A nanobody against a YciI family protein, one mutant at a time

A binder at this site had to cover the greasy, flexible methionines of a helix while accommodating the lysine, glutamine and asparagine around them. Burying nonpolar side chains is generally favorable, but burying a polar group costs energy unless it finds a partner. The target was a YciI family protein from Bacteroidota, possibly a single domain of it, and the binder was a 124-residue nanobody. All structures and outcomes here came from computed models of the interface, and no affinity was measured.

Target sequence: MKEFMLLIRTQGDHLAELSPEQQQQHLKKVMTYMGGLMQSGKLNSAQPLDMEGVIISGAAGKLKDGPFNETKEVIAGYFLVQANSLEEAIQIAKENPVFEDGTGARIEVRPIKVMEGING

Starting nanobody: QVQLQESGGGLVQAGGSLRLSCAASGRTGLINYMGWFRQAPGKEREFVAAIDLSDGSTYDADSVKGRFAISRDNAKNTVYLQMNSLKPEDTAVYYCAAGMFVEMVLDPDAVGYWGQGTQVTVSS

Predicted starting complex, target first:
Amino acid sequence: MKEFMLLIRTQGDHLAELSPEQQQQHLKKVMTYMGGLMQSGKLNSAQPLDMEGVIISGAAGKLKDGPFNETKEVIAGYFLVQANSLEEAIQIAKENPVFEDGTGARIEVRPIKVMEGING
Amino acid sequence: QVQLQESGGGLVQAGGSLRLSCAASGRTGLINYMGWFRQAPGKEREFVAAIDLSDGSTYDADSVKGRFAISRDNAKNTVYLQMNSLKPEDTAVYYCAAGMFVEMVLDPDAVGYWGQGTQVTVSS
């Protein structure tokens, strides 16, 4: 099996406009999704990310930090999954509950690059 | 993979005590919570108790509060369920459960890993 990064991209805080009950229902669906991946040995890591942050940019000696929340889209979290192929990883991503409420979420699916001396 | 191995079940008289153990082995790095569910014949699995492995916080079902206590030994990747003042209605298969988040050991539909179960029978 190979590793794939799933970056969960949302339009701002996708939970902020949900009622507490709707947030709880969404969280239950996410936990069920993760539980299934754990049971099948397909989940290596996952974390939600806070909406707060900064972007550091520029060149050495002239680095800048900038406002994070000015962008429309944020990374709300990630899943690091095991799959036999990119096609399987794409199918895992399609099953993510983030797509169920039509919020314009996107999942970026990227194979993990194997580099000798680092992770290979 | 993760394996959860339960032990300590058996036959006990009403009013008696048992201590269940669950040892986690394999790739346990995703496990932050462990707990217990039980399933009586003809019923669905129900939550019994859970523990946060990082700080030792515990969660108990109302039906067992004051009678059952969950504890941990992180050095052995093991949790225990001390069951006191046992009643015939406690008769069930007891399943160890584990997950990354507390919801994954409170809701049987969200559990990350299950054990195979150990029978507890309380006779009158």
């Amino acid at each position: 099996m190979k590793e794939f990064m799933l970056l969960i991209r949302t339009q701002g805080d996708h939970l902020a406009e949900l009622s507490p009950e709707q947030q709880q229902q969404h969280l239950k669906k996410v936990m069920t999704y993760m539980g299934g991946l754990m049971q099948s040995g397909k989940l290596n890591s996952a974390q939600p990310l806070d909406m707060e942050g900064v972007i550091i940019s520029g060149a050495a000696g002239k680095l800048k930090d900038g406002p994070f929340n000015e962008t429309k889209e944020v990374i709300a979290g990630y899943f690091l999954v095991q799959a036999n192929s990119l096609e399987e990883a794409i199918q895992i991503a399609k099953e993510n509950p983030v797509f169920e409420d039509g919020t314009g979420a996107r999942i970026e699916v990227r194979p993990i690059k194997v580099m000798e001396g680092i992770n290979g | 993979q993760v394996q959860l191995q339960e032990s300590g079940g058996g036959l006990v008289q009403a009013g008696g005590s048992l201590r269940l153990s669950c040892a986690a082995s394999g790739r346990t790095g995703l496990i932050n919570y462990m707990g217990w569910f039980r399933q009586a014949p003809g019923k669905e699995r129900e939550f019994v108790a859970a523990i946060d492995l990082s700080d030792g916080s515990t969660y108990d079902a109302d039906s067992v509060k004051g009678r059952f206590a969950i504890s941990r030994d992180n050095a052995k990747n093991t949790v225990y369920l001390q069951m006191n003042s046992l009643k015939p209605e406690d008769t069930a298969v007891y399943y160890c459960a584990a997950g990354m988040f507390v919801e994954m050991v409170l809701d049987p539909d969200a559990v990350g890993y299950w054990g195979q179960g150990t029978q507890v029978t309380v006779s009158s």

Residues are numbered sequentially along each chain, without an antibody numbering scheme. At the start, the nanobody's CDR3 loop laid Met100, Phe101, Glu103, Met104, Ala110 and Tyr113 against a helical patch formed by the target's Leu27, Met31, Met34 and Met38. In CDR1, Arg27 hydrogen-bonded to target Asn44, with Leu30 packed alongside. A script chose the replacements, and each mutant was made from and compared with the current lead, initially this starting design. Replacements always refer to the nanobody.

The first mutant carried Val111Pro, in CDR3, where valine's backbone had hydrogen-bonded to target Gln39. It was a far poorer predicted binder, and the model could not place it with confidence. Proline lacks an amide hydrogen and restricts the backbone, so it may have disturbed the loop geometry supporting that bond.

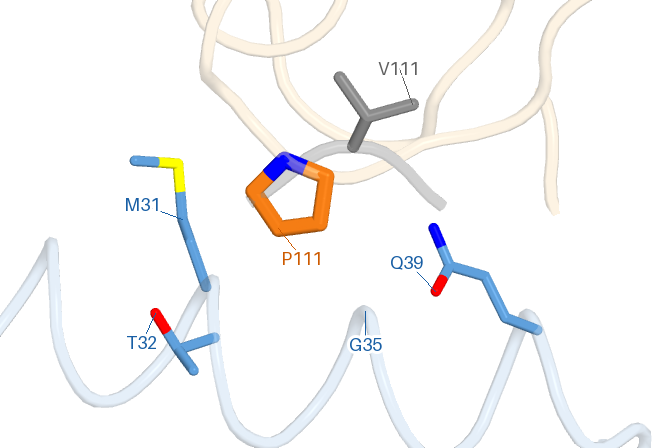
Val111Pro near target Met31, Thr32, Gly35 and Gln39, with the old side chain gray, the new one orange and target residues blue. These views use one predicted model apiece and draw its polar contacts as dashes; the text goes by what most predictions agree on, which may be fewer bonds.

The next mutant combined Leu30Phe, Phe101Trp and Glu103Leu. Leu30 had rested on target Leu43 and Asn44, Phe101 on Met31 and Met34, and Glu103 on Leu27 and Met31. The combination was greatly inferior by the score and gave no reliable pose. Two enlarged side chains might have crowded the interface, but no single replacement could be blamed.

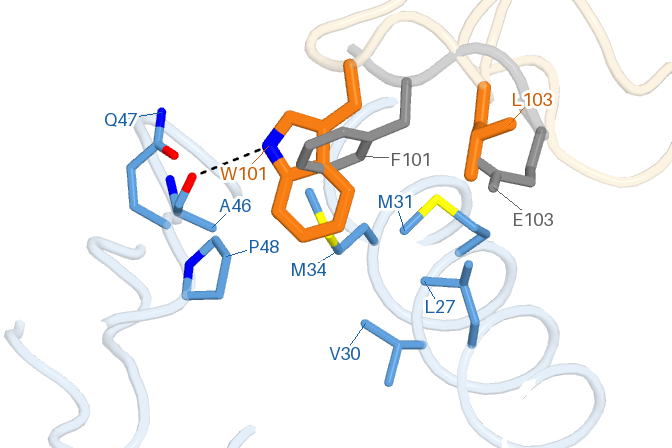
Phe101Trp and Glu103Leu beside target Leu27, Met31, Met34 and Pro48.

Asp107Tyr, Asp109Arg and Val111Leu were tried together in CDR3. Asp107 had formed a salt bridge with target Lys28, Asp109 had grazed Thr32, and Val111 had supplied the backbone bond to Gln39. These changes were predicted to impair binding severely, and the pose became uncertain. Removing two negative charges and adding a positive one near a lysine was plausibly unfavorable.

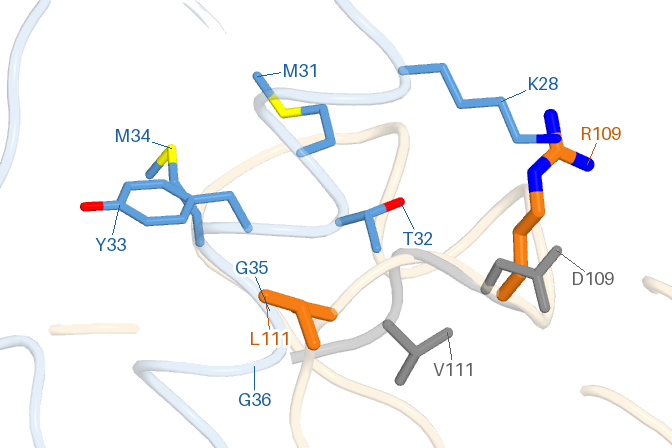
Val111Leu and Asp109Arg, overlaid on the earlier pose, near target Lys28, Met31, Thr32 and Gly35.

Phe101Arg, Asp109Asn and Val111Asp altered the ring lying on target Met31 and Met34, the light touch on Thr32 and the residue bonded to Gln39. By the model, this mutant was much less likely to bind, and no trustworthy complex emerged. Putting charges in place of two nonpolar side chains probably suited the methionine surface poorly.

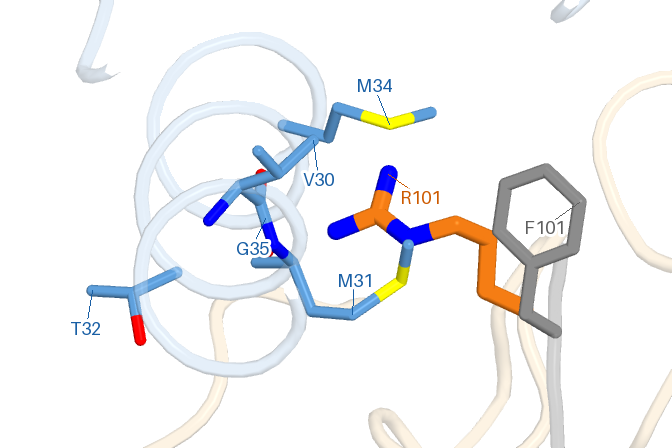
Phe101Arg, overlaid on the earlier pose, near target Met31 and Met34.

Another mutant joined Leu30Phe with Asp109Ile and Ala110Asn. The original residues had met target Leu43 and Asn44, the edge of Thr32, and Met31, respectively. The modelled interface deteriorated sharply, leaving no dependable contacts to inspect. Leu30Phe had now appeared in two unsuccessful mutants, although never alone, and asparagine may also have been too large or polar to lie against Met31.

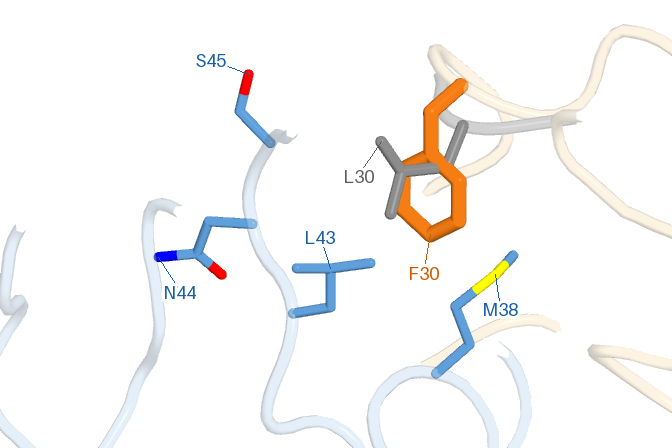
Leu30Phe, overlaid on the earlier pose, near target Met38, Leu43 and Asn44.

Phe101Trp and Glu103Leu were then paired with Tyr113Gly. Phe101 and Glu103 had shared target Met31, reaching Met34 and Leu27 respectively, while Tyr113 had leaned on Met38. This mutant was a better predicted binder and became the current lead, with all three replacements carried forward. Trp101 kept both methionines and added Gln47, Leu103 retained Leu27 and Met31, and Gly113 only brushed Gln39. Nanobody Gln1 gained contact with Ser40, while Met100 and Met104 left Met38.

A broader ring and an uncharged leucine plausibly suited the nonpolar patch. Yet the same pair had fared badly with Phe30 and Tyr113 present, so its effect depended on context, and the credit could not be divided.

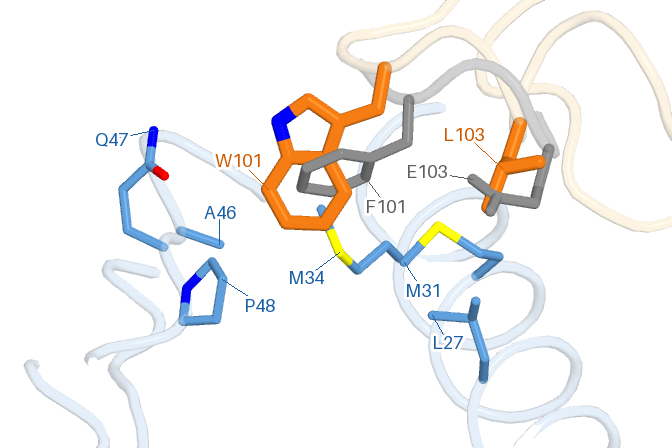
Phe101Trp and Glu103Leu among target Leu27, Met31, Met34 and Gln47.

Tyr33Ala in CDR1 and Leu106Gln in CDR3 changed two residues that had no persistent contact with the target. The mutant was superior by the score, so both were kept in the current lead. Neither new residue touched the target steadily either, although Leu30 picked up target Leu43 and Leu103 lost Leu27. The contacts did not explain the gain, which may have come from a change in how the loops sat.

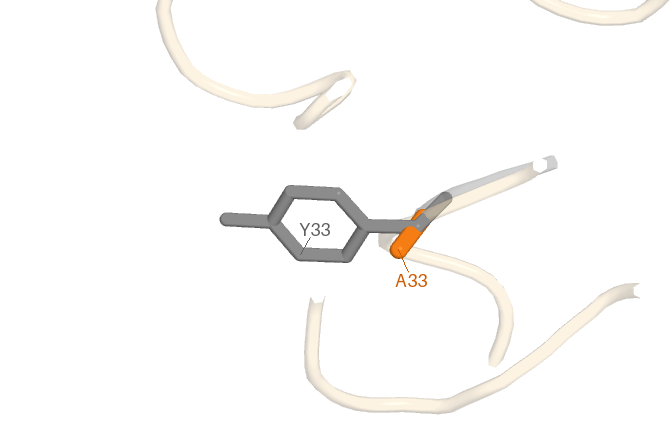
Tyr33Ala, with no target residue close enough to be drawn.

Ala110Ile enlarged a methyl group that had nestled against target Met31. This single replacement made a far poorer predicted binder, with no convincing pose. Isoleucine is nonpolar like alanine, so the likely difficulty was its bulk in a spot close against the helix.

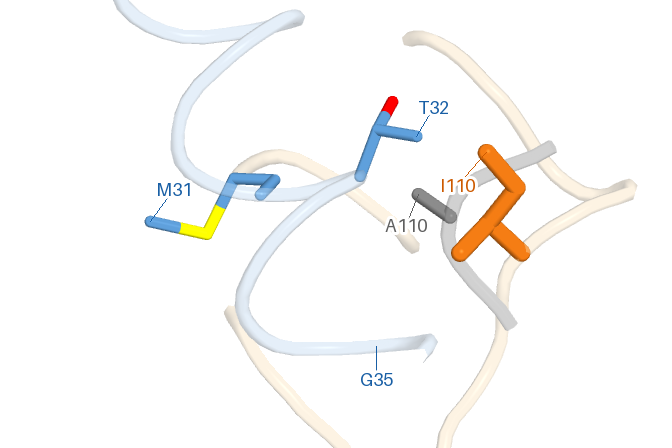
Ala110Ile next to target Met31, Thr32 and Gly35.

Ala110Gln, Gly112Trp and Gly113Phe came next. Ala110 had contacted target Met31, Gly112 had made a backbone-to-backbone hydrogen bond with Gln39, and Gly113 had skimmed that same residue. The modelled interface deteriorated greatly, even though the new side chains found partners. Gln110 touched Lys28 and Met31, and Phe113 met Met38 and Gln39. Trp112 lay over Met34, Gly35 and Met38, with hydrogen bonds to Gln39 and the Met31 backbone. However, Trp101 and Met104 lost Met34, and Leu103 lost Met31. Added bulk at one end of CDR3 had apparently displaced packing at the other.

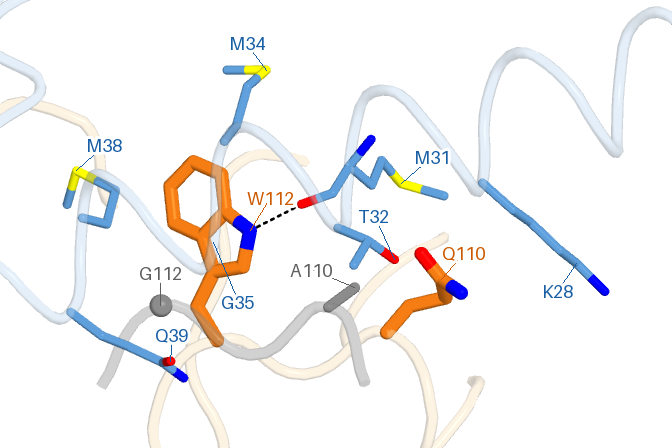
Gly112Trp and Ala110Gln along target Lys28, Met31, Met34, Gly35, Met38 and Gln39.

Leu30Gln, Met104Phe and Gly113Tyr formed another mutant. Leu30 had been contacting target Met38, Leu43 and Asn44, Met104 had covered Met31 and Met34, and Gly113 had lain lightly against Gln39. The result was much inferior by the score. Gln30 made only glancing contacts, Phe104 kept both methionines, and Tyr113 regained Met38. Elsewhere, Trp101 gained Ala46 and Asp107 gained Met31, but Trp101 lost Met31, Met100 lost Met34, and the Gly112 bond to Gln39 disappeared. The loop seemed to have shifted, perhaps to accommodate the two rings.

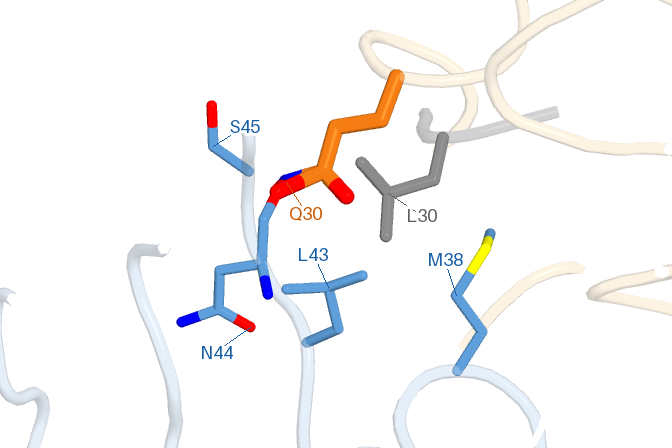
Leu30Gln beside target Met38, Leu43 and Asn44.

Arg27Gly and Gly112Glu changed two hydrogen-bonding residues, the first linked to target Asn44 and the second to the Gln39 backbone. The pair was predicted to impair binding heavily, and the model settled on no clear arrangement. Glycine could not supply arginine's side-chain bond, and glutamate may have crowded the close approach to the helix. Either could have been responsible.

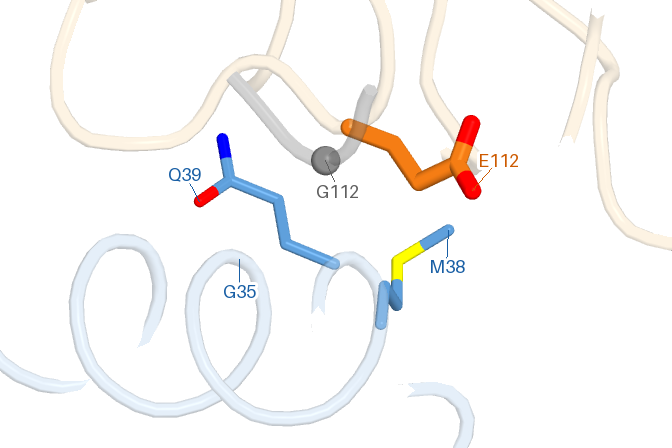
Gly112Glu near target Gly35, Met38 and Gln39.

Asp107Pro replaced an aspartate that, in the current lead, only just reached target Lys28. The model rated this mutant far less likely to bind and could not position it reliably. So light a contact hardly explained so large a loss. The negative charge may have mattered at a distance, or aspartate may have helped shape the loop.

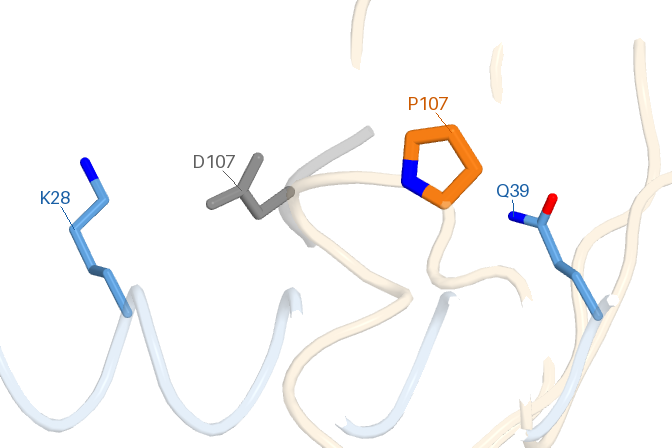
Asp107Pro, overlaid on the earlier pose, with target Lys28 and Gln39.

Trp101Phe and Ala110Pro were tested together. Trp101 had spanned target Leu27, Met31 and Met34, and Ala110 had adjoined Met31. This was a much poorer predicted binder, without a credible pose. Phenylalanine had been compatible with a pose in the starting design, which cast some suspicion on proline, although the smaller ring could also have contributed.

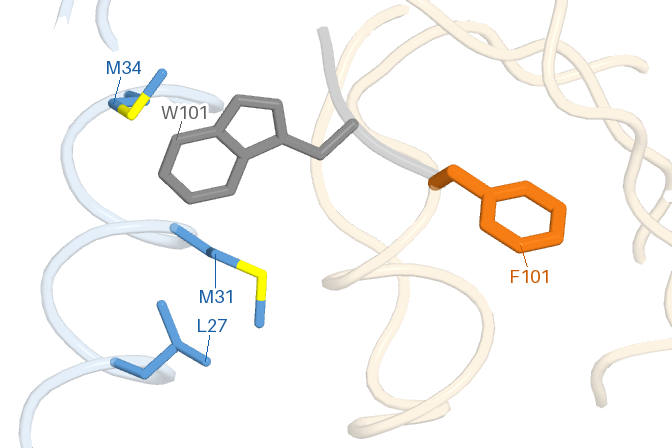
Trp101Phe, overlaid on the earlier pose, facing target Leu27, Met31 and Met34.

Leu30Val shortened the CDR1 side chain that had lain against target Met38, Leu43 and Asn44. The modelled interface improved, and this mutant took over as the current lead. Val30 itself touched only Asn44, but Met100 now reached Leu43 and Ser45, and Trp101 reached Pro48. The smaller residue probably let CDR3 settle against the target's strand, so a side chain could help by giving up contacts.

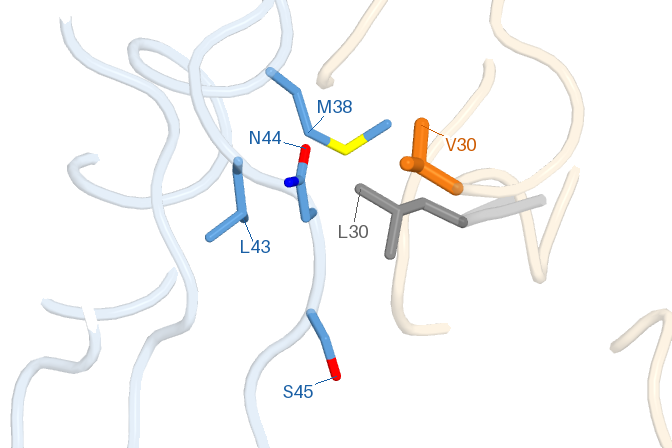
Leu30Val next to target Met38, Leu43, Asn44 and Ser45.

Asp107Phe and Ala110Arg replaced a residue now salt-bridged to target Lys28 and the methyl group on Met31. By the score this mutant was far inferior, and its placement was unreliable. Loss of the ion pair and a long cation in a tight space were both plausible causes, consistent with earlier replacements at these positions.

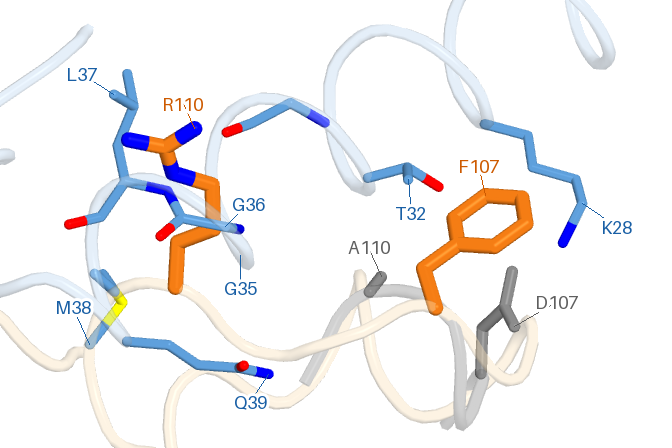
Asp107Phe and Ala110Arg, overlaid on the earlier pose, near target Lys28, Thr32, Gly35 and Gln39.

Arg27Gln changed the CDR1 residue that had hydrogen-bonded to target Asn44 and the Gly41 backbone. Predicted binding was essentially unchanged, and the current lead kept arginine. Gln27 preserved the Asn44 bond without the one to Gly41, while Gln1 gained Ser40 and Trp101 lost Pro48. A neutral hydrogen-bonding group seemed sufficient here.

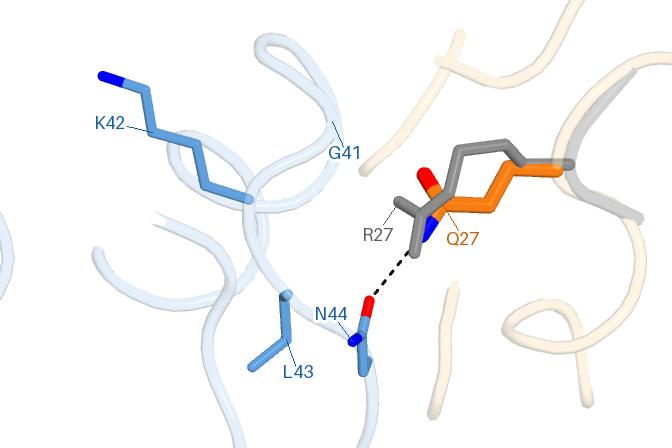
Arg27Gln near target Gly41, Lys42, Leu43 and Asn44.

Val30Ile and Leu103Tyr enlarged residues resting on target Asn44 and Met31, respectively. The mutant was less likely to bind, by the model, and was set aside. Ile30 recovered leucine's old contacts with Met38 and Leu43, Tyr103 stayed on Met31, and Trp101 lost Pro48. This partial return to the earlier arrangement fitted a preference for less bulk at position 30, though tyrosine could have shared the blame.

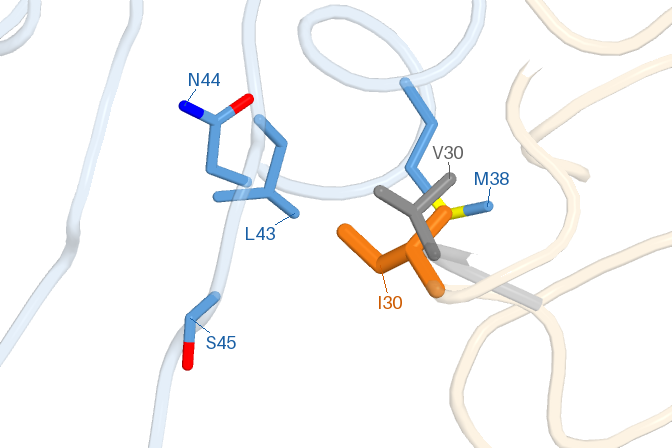
Val30Ile beside target Met38, Leu43 and Asn44.

The best design overall therefore carried Leu30Val, Tyr33Ala, Phe101Trp, Glu103Leu, Leu106Gln and Tyr113Gly. It was a far better predicted binder than the start, with a confidently modelled interface.

Final nanobody: QVQLQESGGGLVQAGGSLRLSCAASGRTGVINAMGWFRQAPGKEREFVAAIDLSDGSTYDADSVKGRFAISRDNAKNTVYLQMNSLKPEDTAVYYCAAGMWVLMVQDPDAVGGWGQGTQVTVSS

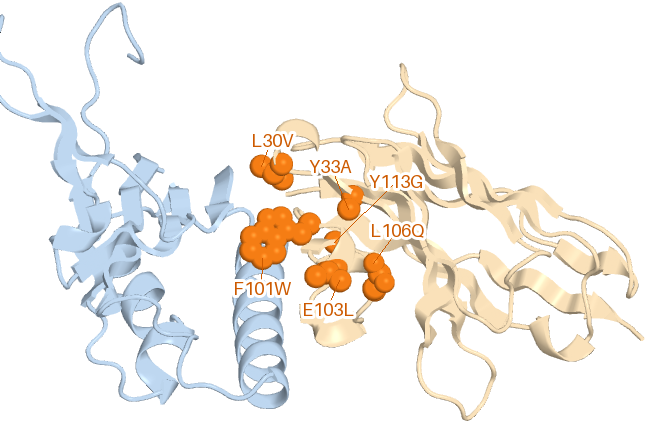
The final complex, with the target pale blue, the nanobody pale orange and side chains that differ from the start shown as orange spheres.

The predictions favored nonpolar cover for the target's Met31 and Met34, supplied by the nanobody's Met100, Trp101, Leu103 and Met104, with Met100 and Trp101 extending to Leu43, Ser45 and Pro48. Around that core they favored aspartates at 107 and 109, both finally salt-bridged to target Lys28, and backbone hydrogen bonds from Val111 and Gly112 to Gln39. In CDR1, the preference was for a compact valine at 30 and a hydrogen-bonding arginine or glutamine at 27, both facing target Asn44. Ala33 and Gln106 were favored as a pair, for reasons that remained unclear.

The predictions argued against proline at 107 or 111, against anything larger than alanine at 110 and, less directly, against charge at 101 or bulk in place of the glycines at 112 and 113. Many of these preferences rested on combined replacements and so remained tentative. Overall, the models favored large nonpolar side chains over the central methionines, small ones where the loops ran close to the target, and polar partners at the rim.